A nanobody against a DeoR family regulator from Thermaerobacter

The binder covers a patch of helices, strands and loops, mostly near the C-terminal end of a DeoR family transcriptional regulator from Thermaerobacter. Leucines and alanines share this surface with glutamates and arginines. All structures and outcomes here are computed, not measured.

The target sequence is: MLAEERRRQVLQWLEEEGRVQVTEVARRLAVSPMTVRRDLERLEADGLLVRTHGGALPVGVTTPRELPYASKRARQVEAKRKIGRLAASLVRAGETVILDAGSTTLEIARHLPPRITLKVVTNDLLIARELADREGIDVYLTGGQVRQGVYSLQGPETEAYLRATHVDRAFLGADGVDAVYGLSTTNRQKAPVKQAMLAAAERTYVVADHSKLGRRAFARFAGIGEVGALICDDQARDACASQLAALEEAGLEVLLAT

The starting nanobody, which serves as the first running best, is: QGQLVESGGGLVQPGGSLRLSCADAGDNFAVNSMAWYRQAPGKERELVARIFATGGTKYADFVKGRFTISRDNAKSTLYLQMNSLKPEDTAMYYCARREIYKGGRNKDYWGQGTRVTVSA

The two are predicted to dock like this:
Amino acid sequence: MLAEERRRQVLQWLEEEGRVQVTEVARRLAVSPMTVRRDLERLEADGLLVRTHGGALPVGVTTPRELPYASKRARQVEAKRKIGRLAASLVRAGETVILDAGSTTLEIARHLPPRITLKVVTNDLLIARELADREGIDVYLTGGQVRQGVYSLQGPETEAYLRATHVDRAFLGADGVDAVYGLSTTNRQKAPVKQAMLAAAERTYVVADHSKLGRRAFARFAGIGEVGALICDDQARDACASQLAALEEAGLEVLLAT
Amino acid sequence: QGQLVESGGGLVQPGGSLRLSCADAGDNFAVNSMAWYRQAPGKERELVARIFATGGTKYADFVKGRFTISRDNAKSTLYLQMNSLKPEDTAMYYCARREIYKGGRNKDYWGQGTRVTVSA
């Protein structure tokens, strides 16, 4: 089957079924998943569909339900591990470091060298728990309010703690990293905490996997020029090339974790 | 903390070519934004080319396709291929590694430099 004929078949299924998935298309056409991803990439470039993590939607439709949990979780976990390893490698013995709340920053904590001497300031209960038994690490948990359903502290006490603190490095999470809009998070109450973290540190990093690039979340907490670098997984090189170029043009240094 | 050591400079005739090398003994070479700068006598240092960790490149306007920045991550080495050299390219050429601070305050760490002389 010619590539053009294959792409027409994909569009027909998209119209008939309202969505397509890479694994199902690959099975139906007896081609590799990589061949299907290339077809979807071409069709998106031509404006004929919108790609999702595991397939595509018609133009003008909201993002579909995500892929099965196990498939998506495995990809996200590896990206965060790569980021955690690189970020942890930047930390030097004897430093004080802020670790923001989040699953990506938790991977930083998990990858700190076994015998490092360090002070860690965090507003994340899971990070504090992860490090509490580490000999050589002094953990400082901010004050503040724990929100129901999450494991982070926020509010005026958290902000005041951070404003009275100076550290060598801060690693912050973000739900959106956009060259124009800036750095954003889904909860407005998190923004003041992240702003206080940025102000407290001599060296500042945002850590985000490639799925966060080009996204805008509800609450902006910083412009691209207000953070020293982005640490992102190396899948961004292929999946998000235009977004990476735009971030660099905006003056943000980008470190790719492998 | 790693040293940056430049090599490959020398005397060349107008229209000639040189390839500069910069060995980086530091950690995480592949993740660093790297650059070449130059300084002619009596002038301030100026950017020649930058290569980002992503593989993207940026060139000063005066380069106009004559120079190519590249890196070999396995050898922790940055390169500058310089073609069609002109007398105004005569300068000390420096390798630089970007160090991350707060936004707007990032700095470069410099090598000792290598001299390029383009003799009319």

Does S33N push the binder's predicted affinity up or down? Down, by a long way. In the starting design, Ser33 in the binder's CDR1 loop forms a hydrogen bond with the target's Glu253. With asparagine there, the nanobody cannot be placed reliably on the target. Asparagine can also form hydrogen bonds, so the trouble may be its greater size or different geometry. Ser33 stays.

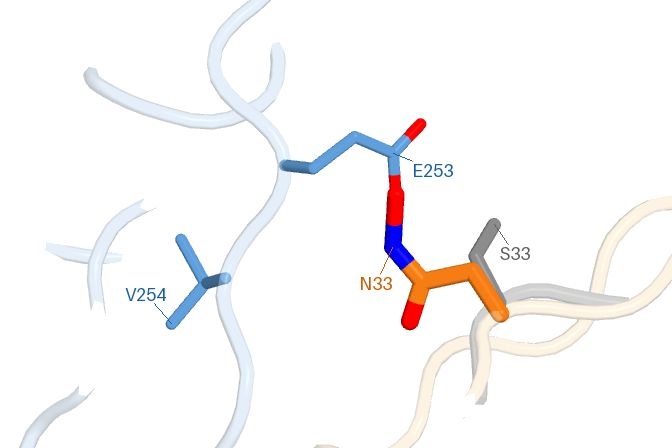
The S33N change beside target Glu253 and Val254, with the old side chain in gray, the new one in orange and the target's residues in blue. The close-ups each come from a single predicted structure, whose polar contacts are dashed; the description keeps to bonds found in a majority of the models.

Is N106G good or bad news for binding? Bad news: predicted binding suffers greatly. The binder's Asn106, in CDR3, hydrogen-bonds to the backbone of target Gly228, whereas the glycine variant has no dependable binding position. Glycine removes the side-chain amide and adds flexibility, either of which could unsettle the loop. The change is dropped.

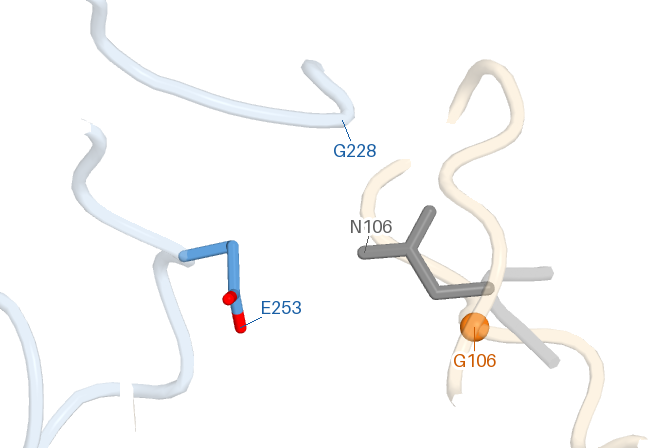
The N106G change, with target Gly228 and Glu253.

Imagine a variant that differs from the running best only by F52Y. How would its affinity compare? It is predicted to be lower. Phe52 in the binder's CDR2 rests against target Glu248, and tyrosine does the same, so the contacts do not explain the loss. The added hydroxyl may give up water without finding a good partner. Phe52 is kept.

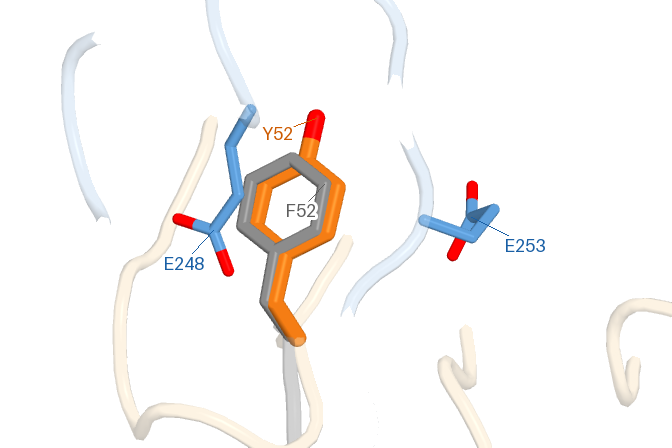
The F52Y change, with target Glu248 and Glu253.

Which way do V31W and I100Q together move affinity? Sharply down, in the prediction. The binder's Val31, in CDR1, touches target Leu86. Its Ile100, in CDR3, nestles among target Tyr205, Gly228, Ala229 and Glu253 while its backbone hydrogen-bonds to Arg203. The variant yields no trustworthy complex. Tryptophan may be too bulky, or glutamine too polar for a largely nonpolar site, but their effects cannot be separated. Neither is kept.

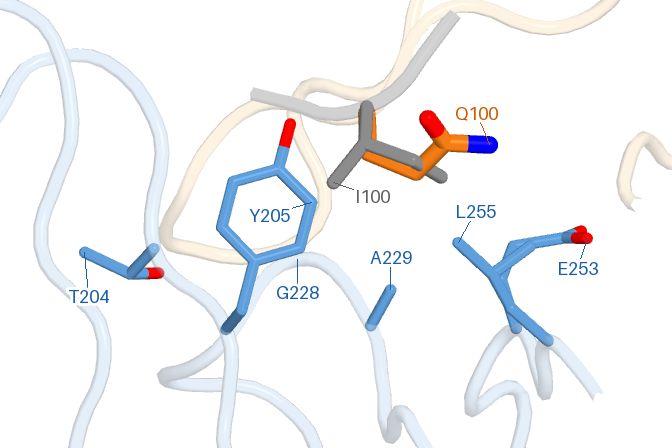
The I100Q change, with target residues including Tyr205, Gly228, Ala229 and Glu253.

Is pairing S33R with K102E good or bad for binding? Very bad, as modelled. Before the changes, binder Ser33 bonds to target Glu253, while Lys102 in CDR3 hydrogen-bonds to the backbone of target Ala199, lies against Glu202 and pairs with it backbone to backbone. Afterwards the binder's placement is uncertain. Arginine might crowd the serine's site, and glutamate cannot donate a hydrogen bond as lysine does. Either could be responsible, and both are dropped.

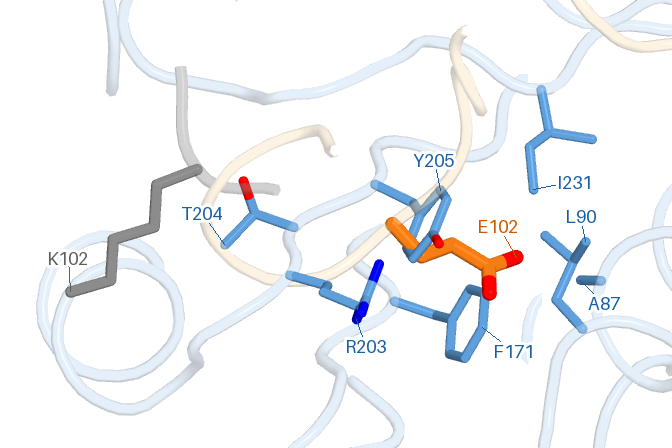
The K102E change, laid onto the earlier design's pose, with target residues including Arg203, Thr204 and Tyr205.

Suppose the only change is K102I. How does affinity compare with the running best? It is predicted to be far lower, with no convincing arrangement on the target. Isoleucine could in principle keep the backbone pairing with target Glu202, but its short, branched side chain has nothing to offer the backbone of Ala199. This suggests that binder position 102 needs reach and a hydrogen bond donor. The starting design remains the running best.

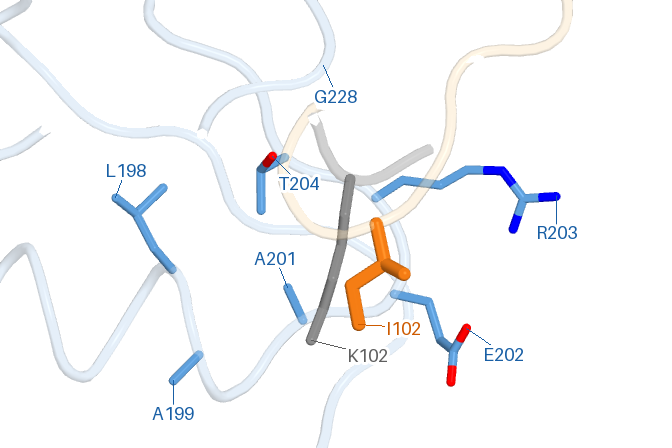
The K102I change, with target residues including Ala199, Ala201 and Glu202.

Would you expect G56R to raise or lower affinity? It raises the predicted affinity. Gly56 in the binder's CDR2 has no lasting contact with the target. Arginine lies against target Ala245 and forms salt bridges with Glu248 and Glu249 on the same helix, and the binder's Lys58 also gains a salt bridge to Glu249. A long, positive side chain appears to suit this acidic helix face. This variant becomes the running best.

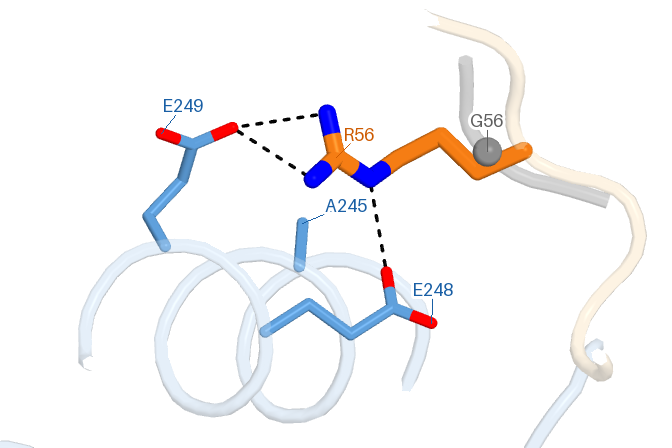
The G56R change, with target Ala245, Glu248 and Glu249.

Are N32H and G104P together good or bad news? Good news: predicted binding rises. Binder position 32, in CDR1, makes no consistent target contact before or after. In CDR3, Gly104 shares a backbone hydrogen bond with target Gly225, whereas proline only grazes Gly225 and Glu226. Binder Ile100 gains contact with target Leu255, and Lys102 loses its backbone pairing with target Glu202.

These contacts do not clearly explain the gain. Proline may stiffen the loop in a useful shape, but neither change is tested alone. Both are carried forward.

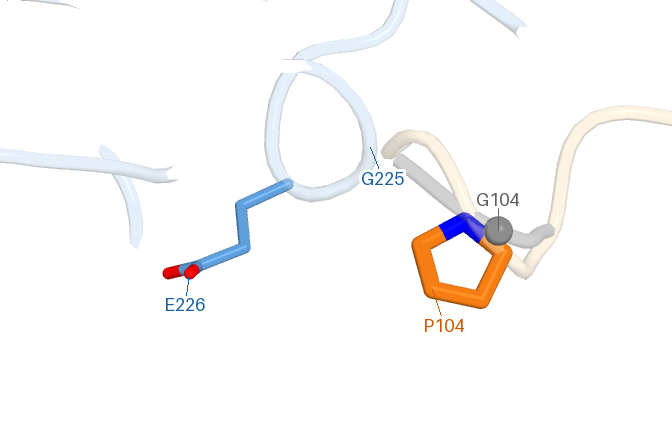
The G104P change, with target Gly225 and Glu226.

Picture the running best with V31A and D108E added. How would its affinity compare? It is computed to be higher. Binder Val31 touches target Leu86 and Leu255, while alanine keeps the Leu86 contact and forms a backbone-to-backbone hydrogen bond with Leu256. Position 108 in CDR3 has no stable target contact with either side chain.

Elsewhere, binder Asn28 now meets target Leu86 and hydrogen-bonds to Ser89, and binder His32 settles against Leu255. In exchange, binder Thr54 loses its packing against target Glu248 and Val254, and Ile100 loses Leu255. The smaller alanine may let CDR1 sit closer, though a contribution from Glu108 cannot be excluded. Both changes join the running best.

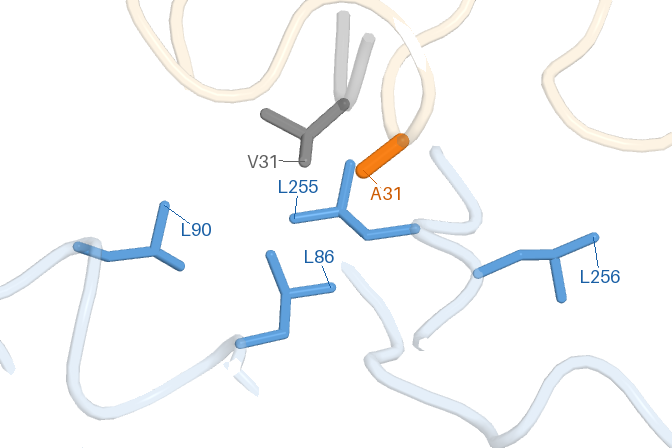
The V31A change, with target Leu86, Leu90, Leu255 and Leu256.

Do A53Y and R56Y together push affinity up or down? Far down, by prediction. In the binder's CDR2, Ala53 sits against target Leu256, and Arg56 touches Ala245 and pairs with Glu248 and Glu249. With tyrosines at both positions, no reliable complex emerges. Tyrosine cannot supply arginine's charge, and it may not fit where alanine does. Both changes are discarded.

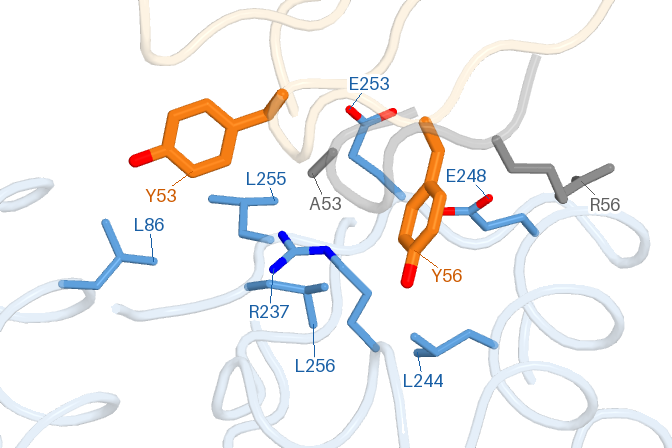
The R56Y and A53Y changes, with target residues including Leu244, Glu248 and Leu256.

Is K102R good or bad news for binding? Neutral news: predicted binding is about the same. Like lysine, the binder's new arginine hydrogen-bonds to the backbone of target Ala199 and Ala201. It loses the packing against Ala201 and Glu202, and a salt bridge from binder Asp27 to target Arg92 also disappears. Set beside the isoleucine result, this suggests that a long, positive donor is what matters here. With no clear gain, Lys102 stays.

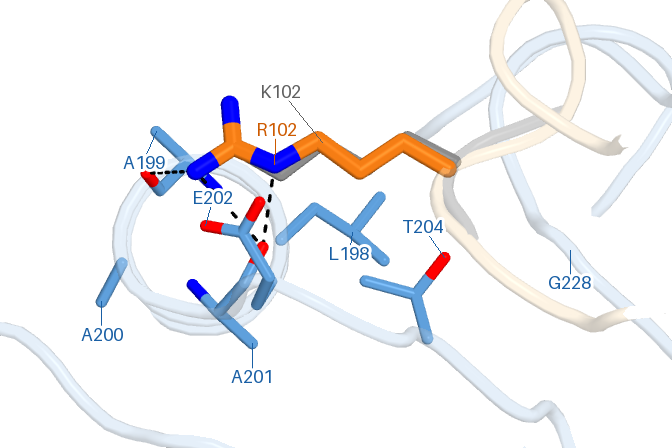
The K102R change, with target residues including Ala199, Ala201 and Glu202.

Consider a variant that differs only by K58N. Where does its affinity stand? It is predicted to be roughly unchanged. Lys58 in the binder's CDR2 forms a salt bridge with target Glu249, which asparagine merely brushes. The bridge from binder Asp27 to target Arg92 is again lost. Both seem dispensable, the former perhaps because Arg56 already engages Glu249. The running best keeps Lys58.

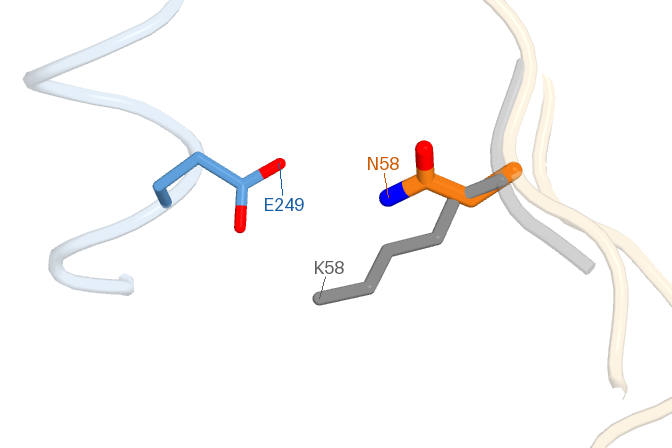
The K58N change, with target Glu249.

In which direction do A53F and G103Y together take affinity? Steeply down, in the computed result. Binder Ala53 lies against target Leu256, and Gly103 in CDR3 skims target Gly225, Val227 and Gly228. With aromatic rings at both sites, the binder finds no well-defined position. Crowding is plausible at either, and the loop may also need glycine's flexibility. Neither change is kept.

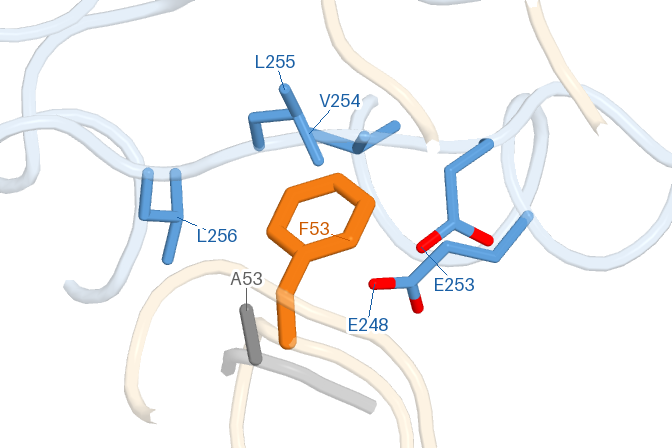
The A53F change, laid onto the earlier design's pose, with target residues including Val254, Leu255 and Leu256.

Is combining H32V with R56K good or bad for binding? Bad: predicted binding falls a long way. Binder His32 rests on target Leu255, whereas valine makes only glancing contact with Glu253 and Leu255. Lys56 keeps the positive charge but scarcely reaches target Ala245 and Glu248, and arginine's salt bridges are gone. Binder Lys102 gains a hydrogen bond to the backbone of target Leu198 and contact with Thr204, without making up the difference. Arginine's longer reach and broad charged tip may matter, but so may the histidine's packing. Both changes are dropped.

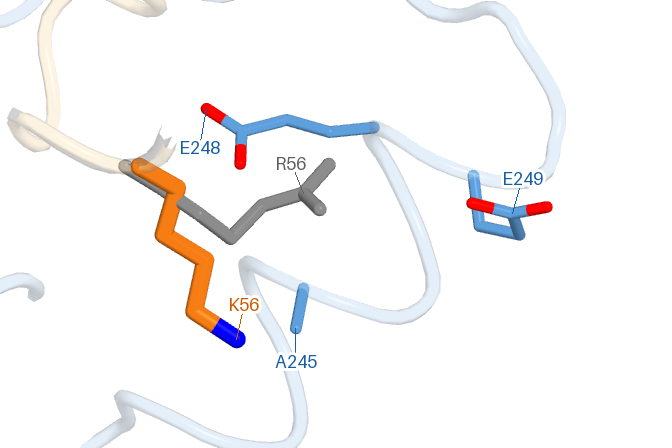
The R56K change, with target Ala245, Glu248 and Glu249.

The best design overall carries V31A, N32H, G56R, G104P and D108E. It has a confidently modelled interface and is predicted to bind far better than the start.

Its sequence is: QGQLVESGGGLVQPGGSLRLSCADAGDNFAAHSMAWYRQAPGKERELVARIFATGRTKYADFVKGRFTISRDNAKSTLYLQMNSLKPEDTAMYYCARREIYKGPRNKEYWGQGTRVTVSA

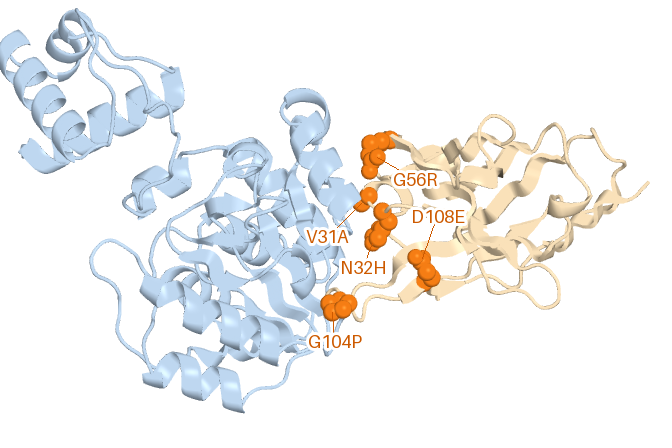
The whole final complex, with the target in pale blue, the binder in pale orange and the side chains that differ from the start as orange spheres.

So what does this target want from a binder? In CDR1, the predictions favor a small hydrogen-bonding serine at position 33, facing target Glu253. They also favor designs with Ala31 and His32 against the target's Leu86, Leu255 and Leu256, though each arrives with another change. In CDR2, they favor Phe52 against target Glu248, and Arg56 reaching both Glu248 and Glu249. The charge at position 58 appears optional.

In CDR3, the predictions favor lysine or arginine at 102 and asparagine at 106, all donors to the target's backbone. The best design also retains nonpolar Ile100 beside target Tyr205. Its Arg98 and Glu99 form salt bridges with target Glu253 and Arg203 respectively, and its Tyr101 pairs with the backbone of target Thr204, but no variant tests these three.

The predictions argue against Asn33, Tyr52, Ile102 and Gly106 in the binder. Less certainly, since the evidence comes from paired changes, they discourage bulky rings at 31, 53 and 103, valine at 32, arginine at 33, glutamine at 100, glutamate at 102, and trading Arg56 for tyrosine or lysine.